Mutating a minibinder against a bacterial fibronectin type-III domain

The starting design is a 66-residue minibinder that lays a short strand and two helices against its target, a bacterial fibronectin type-III domain-containing protein.

Target sequence: MTSRNAASVLPKAPVDLMAVVVGGSQVILAWSECGAGGLGFRIERAEGTGSAGLFSEIGEVGPHVSAFRDGSVKPSTTYSYRVHAWNATGDSSPSNVVAVTTPQDGTGLPSGKE

Starting binder sequence: FSEEAFNDFSINIQGLPPEEARAIEELMEKMEASEGDEELMRENSKEMRKLIKEVMRRAKERLAAQ

A model of the two together, with the target as the first chain:
């Protein structure tokens, strides 16, 4: 009989996810990882607040990166973010969810006519 | 009430002070330039967390002083 301690272990969920809107059109995320064992982090985004069923993955970063830039946000729009750590066993539980609202664009209507 | 506008995990402020916005953007550029160097990525990630915590603390202080 080999050792009985060889259980598959999911990585620990990231904590203290923080978000800041920067430059009017990008969101910078940062979080704390709670330990080793992960192969990276998956960043999910939803439009609106508390929309758990609408999260989509928007990016991944490696195991030692704990920040992410989301440059694909629209003006005057509320986004929710959460982050999972992952390894070969699967994804952790999500981090805390944060919500931010992007500022209004100063050019409300494009003058696309000739 | 105030949870959406200001809390310990996120801040939705319009127009960060230019110095703070520049510092965050420069650090993101450093992180992007250190891709492939695990030690630099780890150090820059720690610096980003510290910077964002400080930015959020300063924003909280500005709101409390109004």

Binder Phe9, just before the strand, forms a backbone hydrogen bond with target Ala19. The first helix covers target Val22, Ile28, Ala67 and Arg69, and the second runs from target His64 to Met18. All structures and binding effects here are computed, and none comes from experiment.

Each design is compared with the parent sequence, the best one up to that point. Residues belong to the binder unless described as the target's.

1. Problem: What does Leu16→Val/Arg49→Gln do? Solution: Computed binding is about the same, so the parent sequence stays. Gln49 preserves arginine's contact with target Trp31 and its hydrogen bond to target Ser66, while Val16 settles against target Val20. The charge at position 49 appears dispensable.

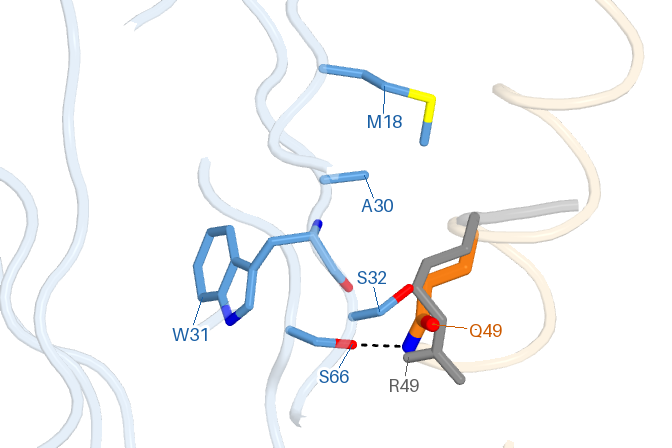
Arg49→Gln near target Trp31 and Ser66, with the old side chain gray, the new one orange and target residues blue. The close-ups each come from a single predicted structure, whose polar contacts are dashed; some don't hold up in repeat predictions, and the text doesn't count them.

2. Problem: How does Ser10→Met fare? Solution: Predicted binding hardly changes, and the mutation is not kept. Serine touches target Val98 and hydrogen-bonds to the backbone of target Ala99. Methionine finds no lasting partner, which suggests those contacts contribute little.

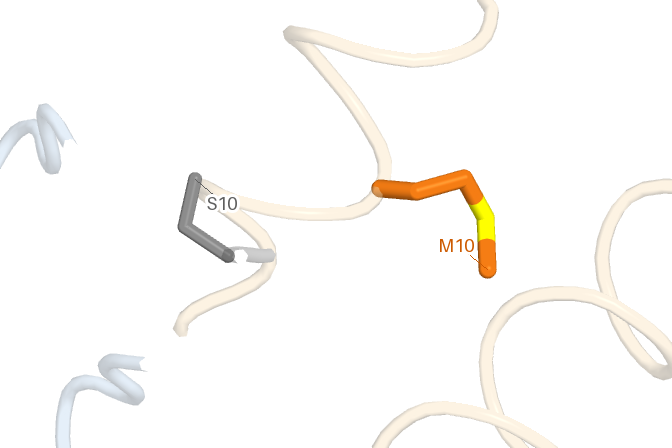
Ser10→Met, with the old binder overlaid on the new pose and no target residue near enough to draw.

3. Problem: What follows from Arg42→Asp? Solution: The calculation shows no clear preference, and the parent sequence stands. Arginine's hydrogen bond to target His64 disappears, and aspartate sits near the similarly negative target Glu33. The contacts do not explain why this is tolerated.

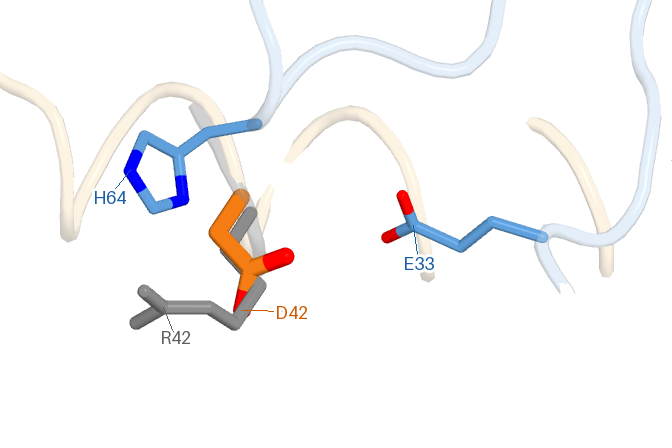
Arg42→Asp beside target Glu33 and His64.

4. Problem: What about Arg42→Asn? Solution: Computed binding goes up, and this design becomes the parent sequence. Asn42 rests against target His64 without arginine's hydrogen bond. Elsewhere some contacts lapse, but Phe9 reaches target Val98 and Ile11 gains a backbone hydrogen bond with target Ala19. The benefit may come from this distant strand pairing.

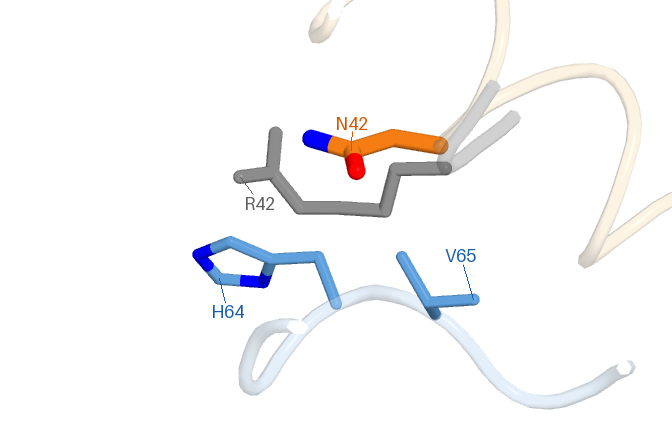
Arg42→Asn near target His64 and Val65, with the old binder overlaid on the new pose.

5. Problem: How does Arg49→Gly affect the design? Solution: It is predicted to diminish binding and is dropped. Arginine lies across target Ala30, Trp31 and Ser66, a surface that glycine scarcely reaches. Glycine's flexibility may also destabilize the second helix.

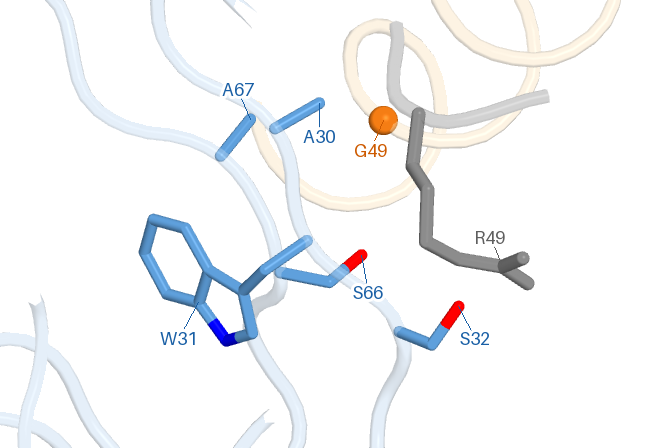
Arg49→Gly opposite target Ala30, Trp31 and Ser66.

6. Problem: What happens with Ile52→Tyr? Solution: Computed binding goes down sharply, so Ile52 stays. From the second helix, isoleucine fits among target Met18, Val20, Ile28 and Ala30. Tyrosine hydrogen-bonds to the backbone of target Asp16, but the binder moves, and Ile11 and Ile13 lose their backbone bonds to target Val21. The ring is probably too bulky for this hydrophobic patch.

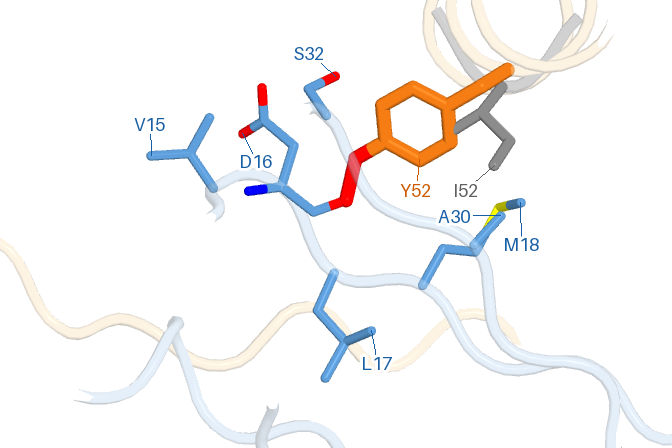
Ile52→Tyr near target Asp16, Met18 and Ala30, with the old binder overlaid on the new pose.

7. Problem: How does Asn12→Leu compare? Solution: This design is expected to be a weaker binder and is set aside. Asn12, in the strand, only grazes target Val21, and leucine holds no contact. The binder repositions and Phe9 loses target Ala19 and Val98, so the effect seems indirect.

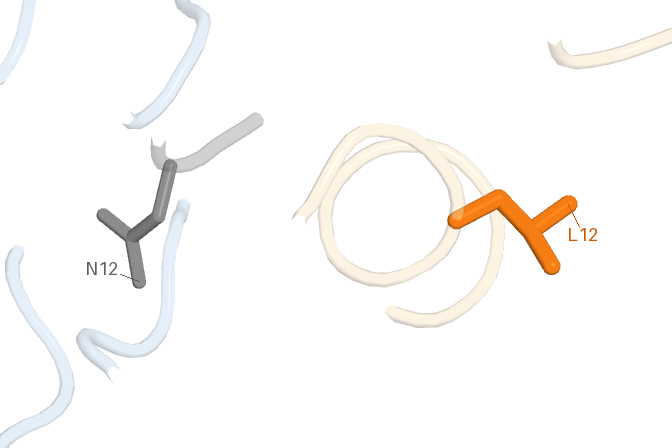
Asn12→Leu, with the old binder overlaid on the new pose and no target residue within drawing range.

8. Problem: What does Phe9→Tyr/Met28→Tyr do? Solution: The pair is disfavored by the calculation and is not kept. Tyr28, in the first helix, trades target Val22 and Gln26 for target Phe68 and a hydrogen bond to the backbone of target Arg69. Tyr9 loses phenylalanine's hold on target Ala19 and Val98, and Ile11 unpairs as the binder shifts. Either mutation could be responsible.

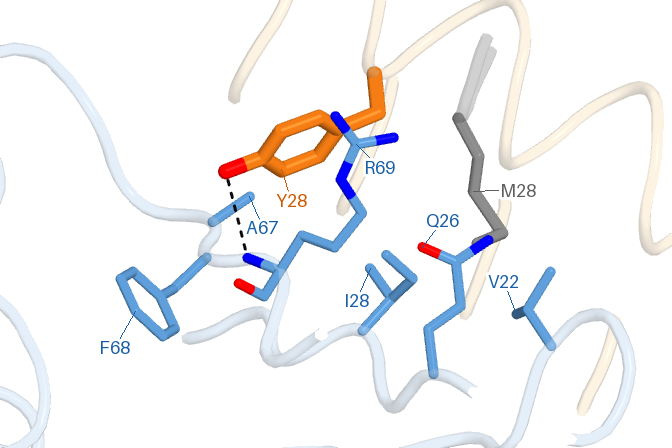
Met28→Tyr among target Ile28, Ala67, Phe68 and Arg69.

9. Problem: What comes of Ser10→Asn/Asn42→Glu? Solution: It is predicted to impair binding, and the parent sequence stands. Both positions keep their partners, target Ala19 and His64 respectively, but Glu42 approaches target Glu33 and Ile13 loses its backbone bond to target Val21. Repulsion is a doubtful explanation on its own, since Asp42 is tolerated in design 3.

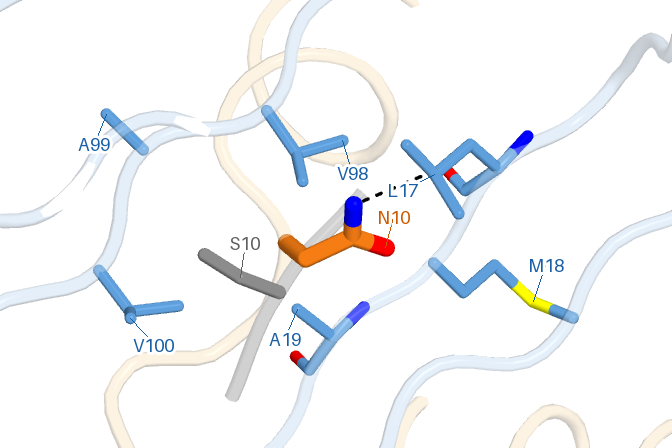
Ser10→Asn near target Ala19 and Val98.

10. Problem: How does Glu32→Arg/Arg49→Lys fare? Solution: Computed binding stays roughly level, and neither mutation is adopted. Lys49 covers target Ala30, Trp31 and Ser66 as arginine does, consistent with their similarly long side chains. Glu32 only brushes target Arg69 in the parent sequence, and a positive charge there carries no evident cost in this pair.

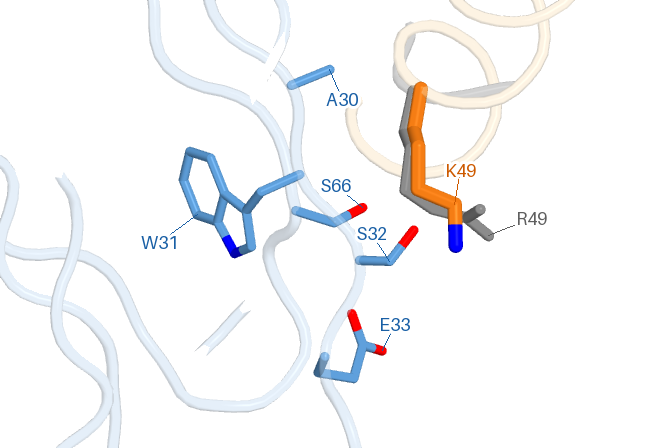
Arg49→Lys against target Ala30, Trp31 and Ser66.

11. Problem: What is the effect of Asp8→Asn/Asn42→Arg? Solution: It is predicted to boost binding, and both mutations enter the parent sequence. Neither residue at loop position 8 holds a target contact, and the restored Arg42 leans on target His64 as asparagine does. Ser45 gains contact with target Ser66, while Lys46 loses a hydrogen bond to target His64. These small changes do not readily explain the gain.

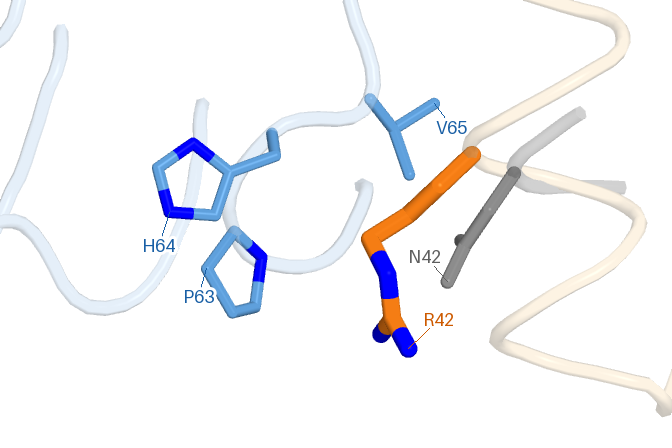
Asn42→Arg beside target Pro63, His64 and Val65.

12. Problem: What happens with Phe9→Met? Solution: Computed binding goes down, so Phe9 stays. Methionine only skims the surface, giving up the backbone bond to target Ala19 and the close fit against target Val98. A rigid ring may position this loop better than a flexible chain.

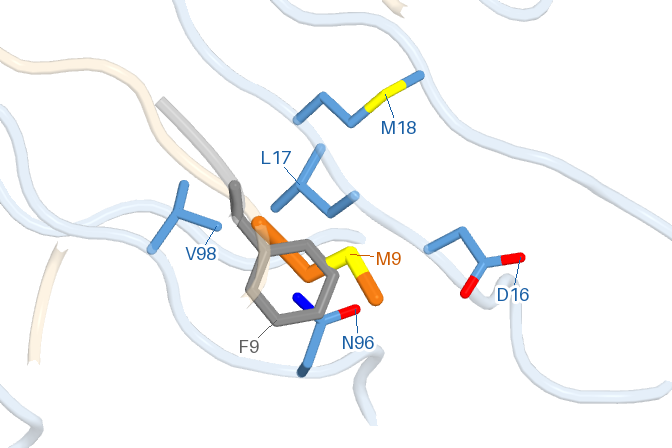
Phe9→Met near target Leu17, Asn96 and Val98.

13. Problem: How does Asn12→Pro compare? Solution: It is strongly disfavored by the calculation and is discarded. Proline presses on target Pro103, which asparagine hardly reaches, but the binder moves and Phe9 and Ser10 lose target Ala19. Proline's constrained backbone probably distorts the strand.

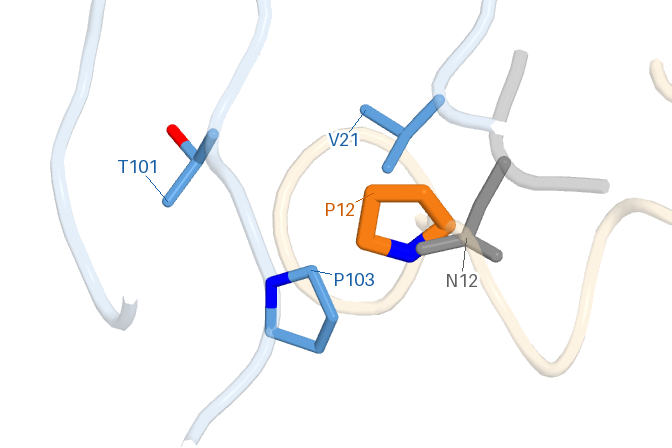
Asn12→Pro near target Val21, Thr101 and Pro103.

14. Problem: What does Phe9→Tyr do alone? Solution: The design is expected to be a much weaker binder and is not kept. Tyrosine lies against target Asp16 and Asn96 instead of target Val98, and the backbone bond to target Ala19 is gone. The added hydroxyl seems to be a poor fit for phenylalanine's nonpolar seat.

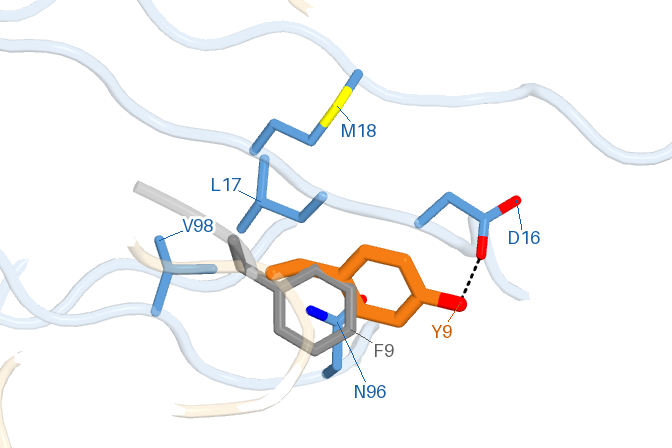
Phe9→Tyr near target Asp16, Asn96 and Val98.

15. Problem: What follows from Met31→Ser? Solution: Computed binding goes down steeply, and Met31 is retained. Methionine reaches from the first helix to target Ile28 and Ala67. Short, polar serine engages neither, and Ile52 also loses target Ile28, suggesting that a shared hydrophobic cluster loosens.

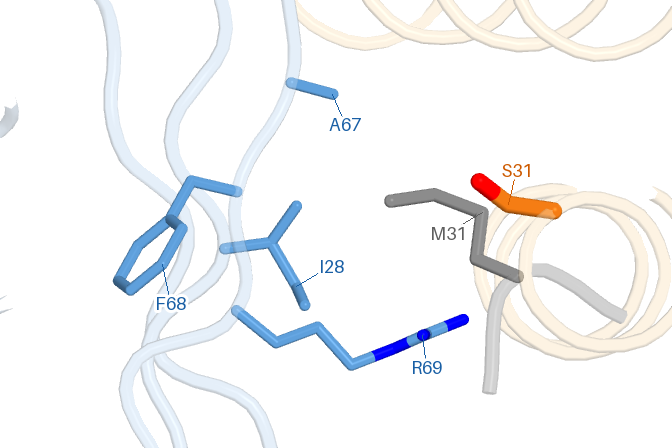
Met31→Ser opposite target Ile28 and Ala67.

16. Problem: How does Phe9→Asn/Met56→Thr fare? Solution: It is predicted to diminish binding, so the parent sequence stands. Asn9 keeps the backbone bond to target Ala19 and adds a hydrogen bond to target Leu17, but leaves target Val98. Thr56, in the second helix, retains little of methionine's contact with target Met18. Lost hydrophobic contact at either site could account for the result.

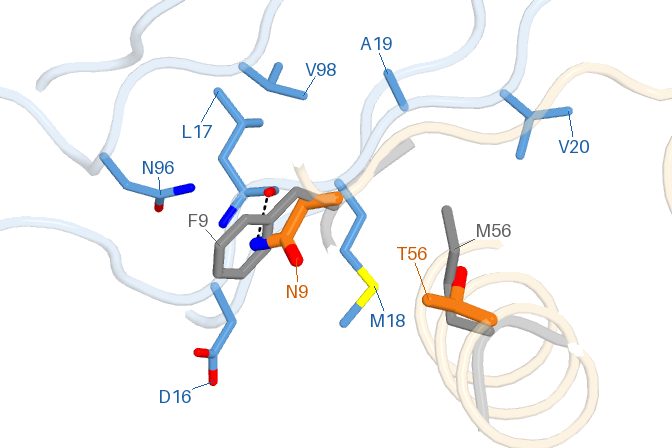
Phe9→Asn/Met56→Thr around target Leu17, Met18, Ala19 and Val98.

17. Problem: What about Gln14→Thr? Solution: It is predicted to impair binding severely and is dropped. Gln14, in the loop after the strand, has no persistent partner, whereas threonine meets target Pro103. Asn12 gains target Thr101 while Phe9 loses target Ala19 and Val98, so the strand appears to settle less favorably.

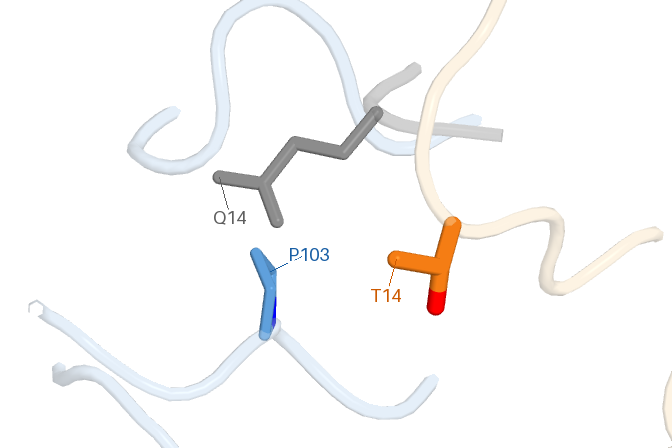
Gln14→Thr beside target Pro103, with the old binder overlaid on the new pose.

18. Problem: What is the effect of Ile13→Gly? Solution: The design is expected to be a far weaker binder, so Ile13 stays. Isoleucine covers target Val20 and Val22 and forms a backbone bond with target Val21. Glycine loses all of this, probably because it both removes a hydrophobic anchor and frees the backbone.

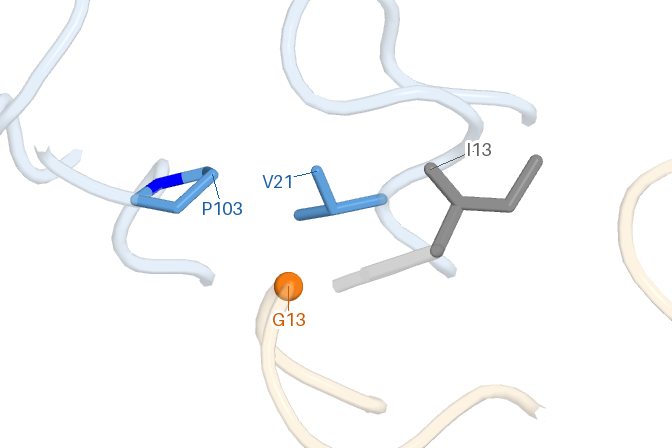
Ile13→Gly near target Val21 and Pro103, with the old binder overlaid on the new pose.

19. Problem: What does Lys53→Trp do? Solution: Computed binding is essentially unchanged, and the parent sequence stays. Both side chains reach from the second helix to target Met18, so lysine's hydrocarbon stem may already supply what this contact needs.

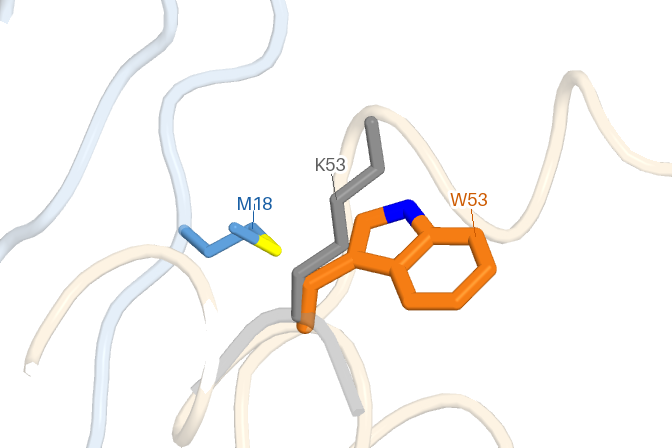
Lys53→Trp against target Met18.

The best design overall is design 11: FSEEAFNNFSINIQGLPPEEARAIEELMEKMEASEGDEELMRENSKEMRKLIKEVMRRAKERLAAQ

Its predicted binding is far better than the starting design's, and its interface is modelled with confidence. Because position 42 returns to arginine, the only net mutation is Asp8→Asn. Removing a negative charge may help the neighboring strand pair with the target, but this is an inference, since Asn8 itself holds no lasting contact.

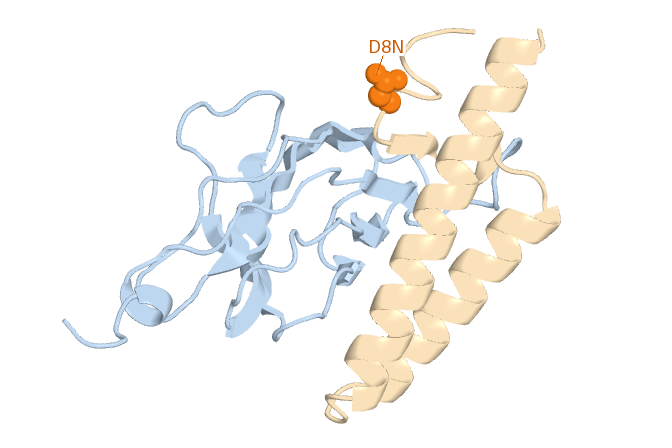
The whole final complex, with the target pale blue, the binder pale orange and the side chain changed by Asp8→Asn as orange spheres.

Against this target, the predictions favor a binder whose backbone at positions 9, 11 and 13 pairs with target Ala19 and Val21. They prefer phenylalanine at 9 against target Val98 and isoleucine at 13 over target Val20 and Val22. Asn8, Asn12 and Gln14 are preferred to the alternatives tried, despite making little direct contact.

On the helices, the predictions favor well-fitted hydrophobic side chains: Met31 on target Ile28 and Ala67, and Ile52 among target Met18, Val20 and Ile28. Position 49 suits a long side chain that reaches target Trp31, while positions 42 and 53 allow some variety. The calculations disfavor tyrosine or methionine at 9, proline or leucine at 12, threonine at 14, a bulky ring at 52, and very small residues at 13, 31 or 49. Across these designs, a new local contact does not make up for disrupted backbone pairing in the predicted binding.